# Side-chain swaps in a minibinder against methyl-coenzyme M reductase I operon protein D

Target sequence: MDVQIFPHRLLGADTTEKLLNRLEDISGVKRMVIHGQRLPPEDHPDRRIISVKGHEFELQVKTGRVLLEIEDEDTIADIKRVCEDLLPFGYDVTPGKYIRTQKTVTDEIKYGEDLDKVPEELIGLTDQNARLSERATIIKRKKEH

Starting binder sequence: QLERAIRRIRRRIFREIKRQFPELGLDEEDLGPDMLIEIGEVDGRLLVNVYVDGVAAQAWQEPGESIDAYADRLIAKAVARLEAQ

Backbone model:
Amino acid sequence: MDVQIFPHRLLGADTTEKLLNRLEDISGVKRMVIHGQRLPPEDHPDRRIISVKGHEFELQVKTGRVLLEIEDEDTIADIKRVCEDLLPFGYDVTPGKYIRTQKTVTDEIKYGEDLDKVPEELIGLTDQNARLSERATIIKRKKEH
Amino acid sequence: QLERAIRRIRRRIFREIKRQFPELGLDEEDLGPDMLIEIGEVDGRLLVNVYVDGVAAQAWQEPGESIDAYADRLIAKAVARLEAQ
Repeated sequence: MDVQIFPHRLLGADTTEKLLNRLEDISGVKRMVIHGQRLPPEDHPDRRIISVKGHEFELQVKTGRVLLEIEDEDTIADIKRVCEDLLPFGYDVTPGKYIRTQKTVTDEIKYGEDLDKVPEELIGLTDQNARLSERATIIKRKKEH
Repeated sequence: QLERAIRRIRRRIFREIKRQFPELGLDEEDLGPDMLIEIGEVDGRLLVNVYVDGVAAQAWQEPGESIDAYADRLIAKAVARLEAQ
């Protein structure tokens, strides 16, 4: 099942890094997708390398929402505890189906001819009038070793 | 249809936020870093996210809610968060 974390403010790099590391420690969290407002190229101060459990990647967005694939509803309580600690300005945690592999009419409107090039994790939420591509950072399932 | 509803929601939200917060200097032709409106469909319901001046507001459309009533409810959420900032 899926859950959306919707913070009541856009998150900078520091809070994003802390949040993702805390969420990765929750055993019921299988996949994380960051979605948000795109940062300008290269020279923006929030465009920096963050580390999540030793994996580094460059943030290209201010985090507007985090989409989680979770094992079951019991995981939601753990997610809310993390959010309560890190998001004092408020947040919503809402179950739903956010991470899909099937195209919709809405996805066709958003992407048009480029729809086949879009990563599957981005399918299902669109901005009809966006002139710039939204970026999502996909953090795949915890590695089992 | 869906495209018209999406354009109507975006325009109404933009115009009203600009009207209430002229100091933000919002420009309809360049909303990039200052304001973003995401409109999608989740579980057969419209979901709209508004990001403006670092605050964020979200709402699902309620059953039977007109496009204008939906946009106004979302505007009210965004305005409340801008004022609390």

The target was methyl-coenzyme M reductase I operon protein D from Methanothermobacter thermautotrophicus, and the binder had 85 residues. All structures and effects described here were computed, and none was measured.

In the starting model, the binder's sheet lay against target Phe6 and formed backbone hydrogen bonds with the loop carrying His8 and Leu10. Target Gln4, Gln37 and Arg65 offered polar partners, while Tyr98 and Ile109 provided further packing. Each design was made from the best one so far, called the working design, and compared with it.

## Design 1: D34N

The D34N form of the binder was predicted to grip the target slightly more tightly. Both Asp34 and its replacement, in a binder loop, only grazed target Gln37. Elsewhere, binder Glu38 came to rest against the like-charged target Asp127. The swap removed a negative charge with little change in shape, but the contacts did not explain the gain. D34N was kept.

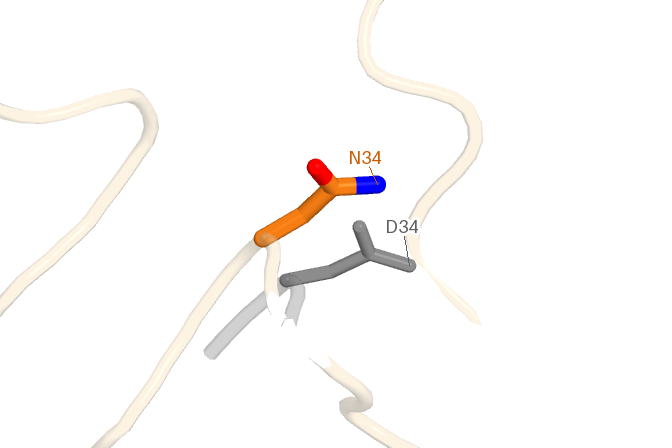
The D34N swap, with the old side chain gray and the new one orange; target residues, blue in close-ups, were too distant to be drawn here. Dashes in these pictures mark polar contacts in a single prediction; a bond that most other predictions lack is treated as absent in the text.

## Design 2: Q1N, P33Y and Y70H

For Q1N, P33Y and Y70H together, the predicted outcome was a gain of affinity. Binder positions 1 and 70 had no lasting target contact before or after. In the binder loop, Tyr33 preserved proline's backbone hydrogen bond to target Gln37 and added packing against Arg38 and Pro40. The added surface or a freer backbone may have helped, although no swap was isolated. All three were carried forward.

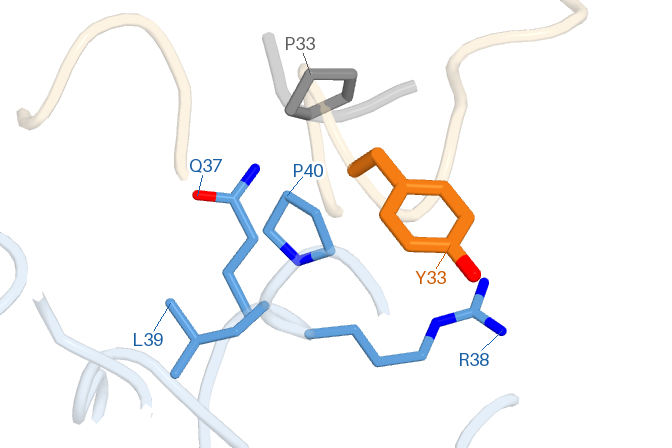
P33Y beside target Gln37, Arg38, Leu39 and Pro40.

## Design 3: E41Y

The E41Y variant looked, in the prediction, like a worse binder than the working design. Glu41, on the binder's first strand, had only brushed target Thr126, whereas Tyr41 formed a backbone hydrogen bond to target Arg100. Elsewhere, the binder's first helix gained packing, but its Glu38 approached the negative target Glu134 and its Ala56 lost contact with target Arg9. Those costs may have outweighed the gains, and the swap was dropped.

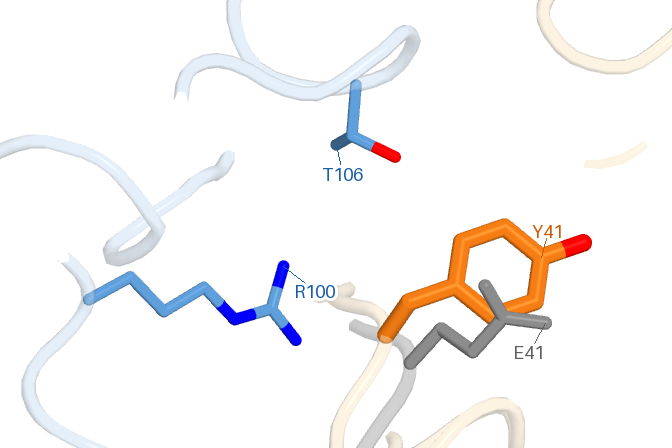
E41Y with target Arg100 and Thr106.

## Design 4: Y33L

The Y33L form was predicted to grip the target about as tightly as the working design. Binder Leu33 held the backbone bond to target Gln37 but gave up the packing on Arg38 and Pro40, while the binder's first helix picked up contacts with target Ile109 and Gln128. Either these compensated, or the aromatic ring had contributed little. Tyr33 stayed.

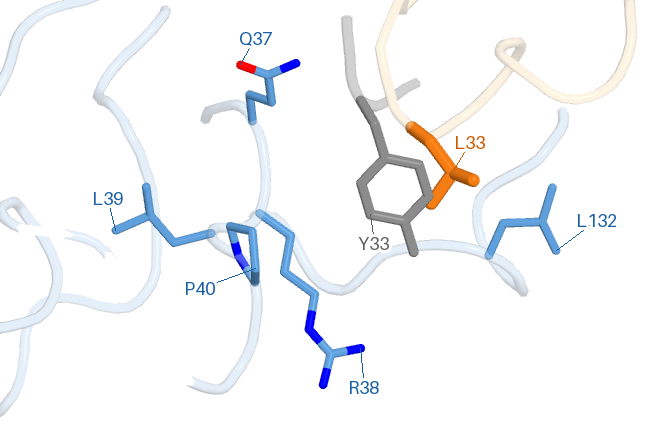
Y33L with target Gln37, Arg38, Leu39, Pro40 and Leu132.

## Design 5: R10M, G54W and A57W

For R10M, G54W and A57W, the predicted outcome was a large loss of affinity. Met10, on the binder's first helix, gained packing against target Gln128. In a binder loop, Trp54 retained glycine's backbone bond with target Leu10 and added packing on Leu10, Gly12 and Lys62. Binder position 57 hardly reached target Phe6 as either alanine or tryptophan.

However, the hydrogen bonds from binder Gln58 to target Gln4 and from binder Arg81 to target His8 disappeared, as did binder Ala56's contact with target Arg9. The bulky rings may have disturbed the seating of the sheet, but no single swap could be blamed. None was kept.

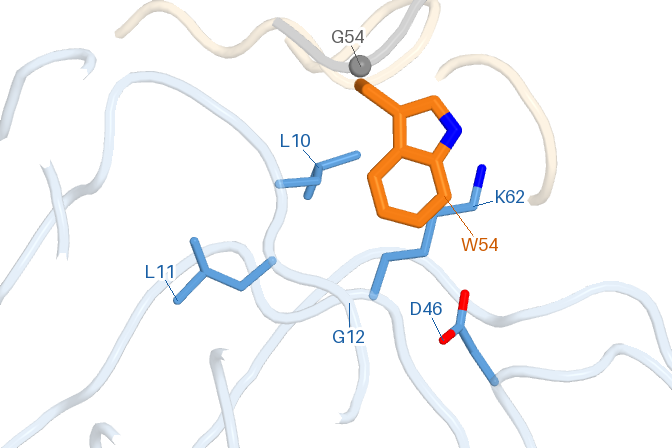
G54W among target Leu10, Leu11, Gly12, Asp46 and Lys62.

## Design 6: L36H

As modelled, the L36H variant looked like neither a better nor a worse binder than the working design. His36, on the binder's first strand, lay against target Gln37 as leucine had, and its polar ring added a hydrogen bond to target Glu134. The binder shifted, gaining backbone bonds to target Asn129 and Arg131. In exchange, its Tyr33 left target Arg38 and its Glu38 neared the like-charged target Glu134. These effects may have cancelled, and Leu36 was retained.

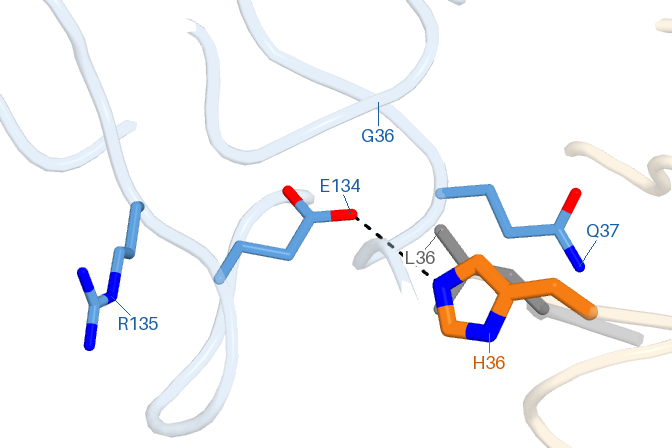
L36H with target Gly36, Gln37, Glu134 and Arg135.

## Design 7: Y51R, G54T and Q58V

The form carrying Y51R, G54T and Q58V was predicted to grip the target far less tightly. It could not be placed reliably, so only the old contacts offered clues. Tyr51, on the binder's second strand, had covered target Phe6, Leu10 and Gly64, a nonpolar patch probably ill suited to arginine. Valine could not reproduce binder Gln58's hydrogen bond to target Gln4, and threonine may have strained the loop where binder Gly54 had bonded to target Leu10. The swaps were discarded, their separate effects unknown.

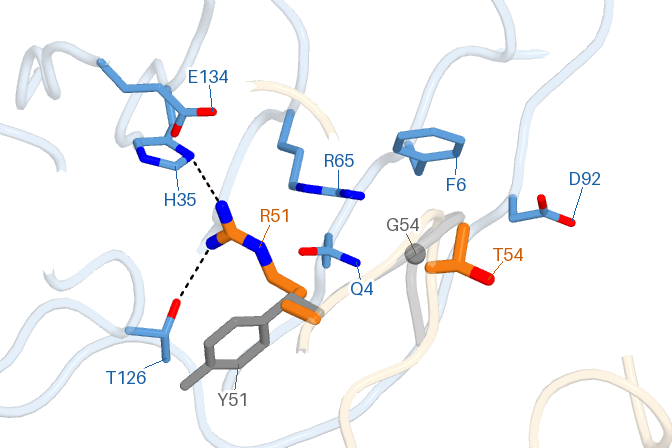
Y51R and G54T, with the old binder laid onto the new pose and target residues including Gln4, Phe6, His35 and Arg65.

## Design 8: R10N, I39Q and A56S

For R10N, I39Q and A56S, the computed outcome was a loss of affinity. Binder position 10 still only skimmed target Asn129, while Gln39 made a backbone bond to target Thr126 that isoleucine had lacked. On the binder's third strand, Ser56 preserved alanine's contacts with target Phe6, His8 and Arg9 and added a hydrogen bond to the Leu10 backbone.

Other hydrogen bonds appeared too, although binder Asp43 lost its packing on target Lys97. The contacts did not readily explain the decline; the cost of stripping water from new polar groups was one possibility. The working design stayed as it was.

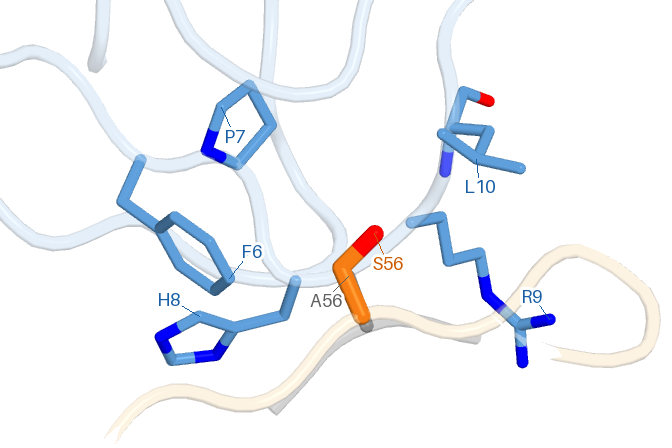
A56S beside target Phe6, Pro7, His8, Arg9 and Leu10.

## Design 9: G32D, Y51I, A57V and Q58I

The variant with G32D, Y51I, A57V and Q58I looked like a far worse binder in the prediction. No trustworthy placement emerged. Binder Gly32 and Ala57 had made only glancing contacts, whereas Tyr51 and Gln58 had both rested on target Phe6. Isoleucine offered neither tyrosine's flat ring nor glutamine's amide, which suggested that hydrophobicity alone might not satisfy this patch. With the swaps made together, that remained an inference. All were dropped.

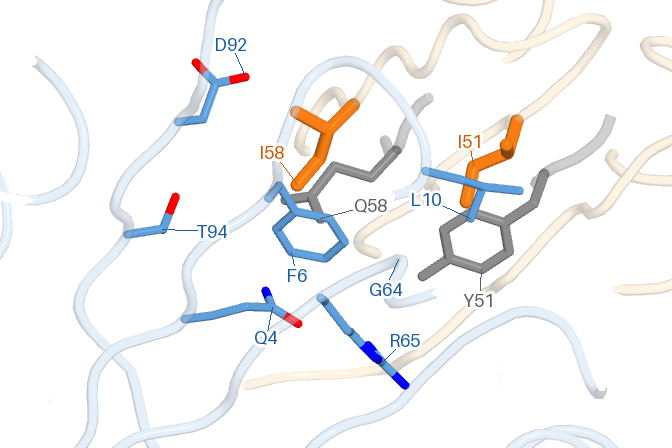
Q58I and Y51I with target residues including Gln4, Phe6, Leu10 and Gly64.

## Design 10: G54E

The G54E form was expected to grip the target about as tightly as the working design. Binder Glu54 maintained the backbone bond with target Leu10 and added a salt bridge to Lys62, while binder Tyr33 lost its packing on target Arg38. The bridge may have earned little because water competes well for surface charges. Glycine was evidently not essential here, but it stayed in the working design.

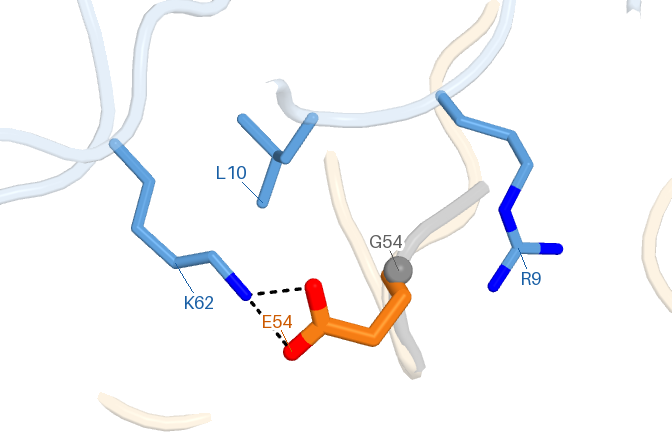
G54E with target Arg9, Leu10 and Lys62.

## Design 11: L36F, N49E, Y51E and W60P

For L36F, N49E, Y51E and W60P, the predicted outcome was a steep loss of affinity. The binder's position on the target became uncertain. Previously, its Leu36 had touched target Gln37, its Asn49 and Tyr51 had covered target Phe6, and its Trp60 had lain against target Thr94 and Tyr98. Carboxylates probably suited the nonpolar Phe6 poorly, and proline may have disrupted the binder's third strand. None of the swaps was carried forward.

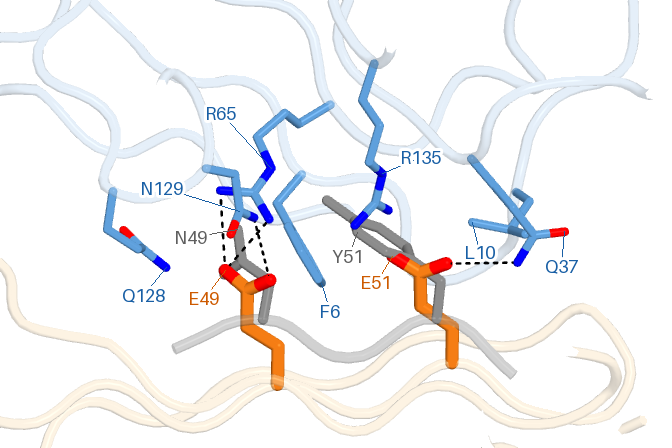
Y51E and N49E with target residues including Phe6, Leu10, Gln37 and Arg65.

## Design 12: E29D, L31N, W60F and E83R

The variant with E29D, L31N, W60F and E83R looked, as modelled, like a better binder than the working design. Binder positions 29, in a loop, and 83, in the second helix, still made no persistent contact, and Asn31 only just reached target Arg38. The smaller Phe60 kept tryptophan's packing on target Thr94 but not on Tyr98.

Binder Gly32 gained a backbone bond to target Gln37 and binder Tyr33 reached target Pro41, while binder Asp43 stopped packing against target Lys97. A better seated loop was a plausible explanation, although no individual swap could be credited. All four joined the working design.

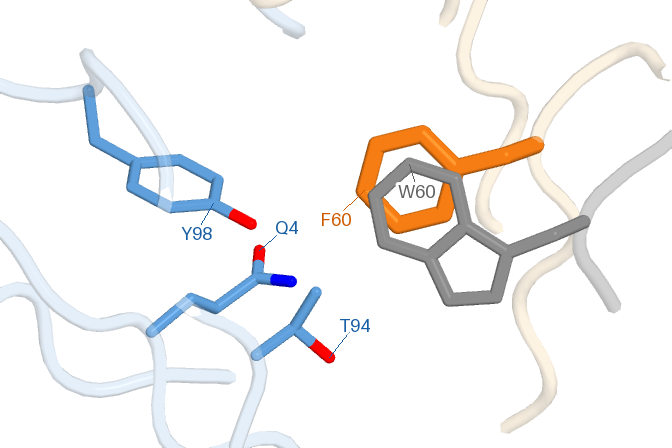
W60F with target Gln4, Thr94 and Tyr98.

## Design 13: Y33L, I39V, E41L and K77L

The form with Y33L, I39V, E41L and K77L was predicted to grip the target about as tightly as the working design. Binder Tyr33 had hydrogen-bonded to target Arg38 and packed along Arg38 to Pro41; leucine kept only the backbone bond to Gln37. Binder Leu41 traded a backbone bond to target Arg100 for packing on Gln128. Binder position 39 remained marginal, and 77 still had no stable contact.

New interactions, including a salt bridge from binder Glu3 to target Arg131, may have offset the losses. The swaps were not adopted.

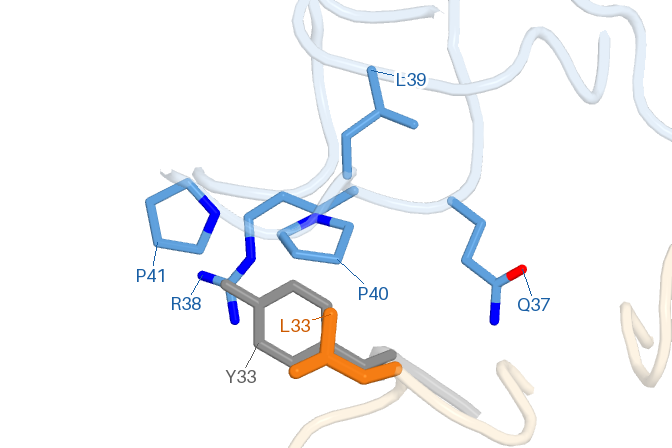
Y33L alongside the target stretch from Gln37 to Pro41.

## Design 14: Y33L

For Y33L alone, the predicted outcome was essentially no change in affinity. Binder Leu33 kept the backbone bond to target Gln37 and the packing on Arg38, but lost the hydrogen bond to Arg38 and the contacts from Leu39 to Pro41. Contacts appeared elsewhere, including a backbone bond from binder Asn31 to target Arg135. As in design 4, the ring seemed dispensable despite its reach. Tyr33 was left in place.

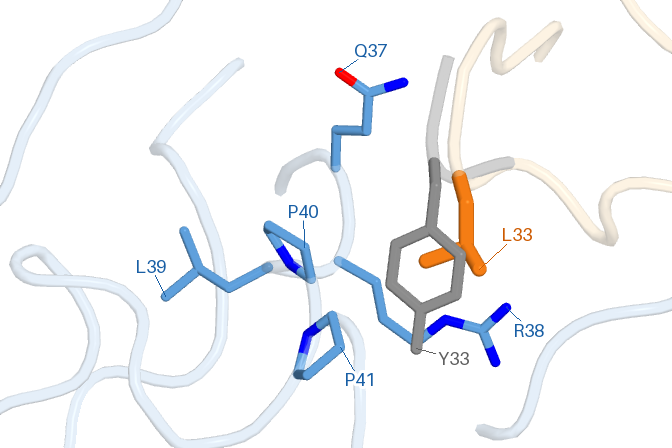
Y33L with target Gln37, Arg38, Leu39, Pro40 and Pro41.

## The resulting binder

Design 12 was the best overall and was predicted to bind far better than the start. It carried Q1N, E29D, L31N, P33Y, D34N, W60F, Y70H and E83R, and its interface was modelled with confidence.

Final binder sequence: NLERAIRRIRRRIFREIKRQFPELGLDEDDNGYNMLIEIGEVDGRLLVNVYVDGVAAQAFQEPGESIDAHADRLIAKAVARLRAQ

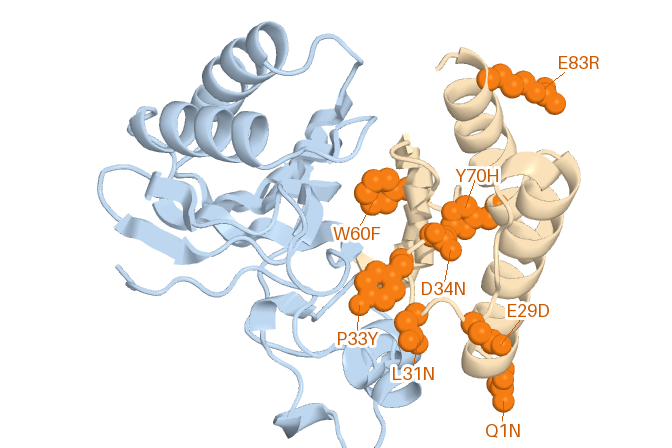
The whole final complex, with the target pale blue, the binder pale orange and the side chains that differed from the start as orange spheres.

## What this target wanted from a binder

The predictions favored keeping the binder's sheet closely fitted around target Phe6. That meant an aromatic Tyr51, a neutral Asn49, a small Ala56 and a Gln58 amide able to bond to target Gln4, although the evidence came from combined swaps. Binder positions 54 and 56 supplied backbone bonds to target Leu10 and His8, and binder Arg81 also held His8. The salt bridge from binder Glu38 to target Arg65 was present at the start and end but was never tested directly.

Other binder positions allowed more choice. Position 33 accepted tyrosine or leucine, both preserving the backbone bond to target Gln37. Position 36 accepted leucine or histidine, and 54 glycine or glutamate. Asparagine was slightly preferred to aspartate at 34, and phenylalanine sufficed at 60.

The predictions disfavored tyrosine at binder position 41 and every combination that replaced Tyr51. They also went against the set with tryptophans at 54 and 57 and the set with polar side chains at 39 and 56. Extra contacts did not reliably raise predicted affinity, especially when established contacts around target Phe6 were lost.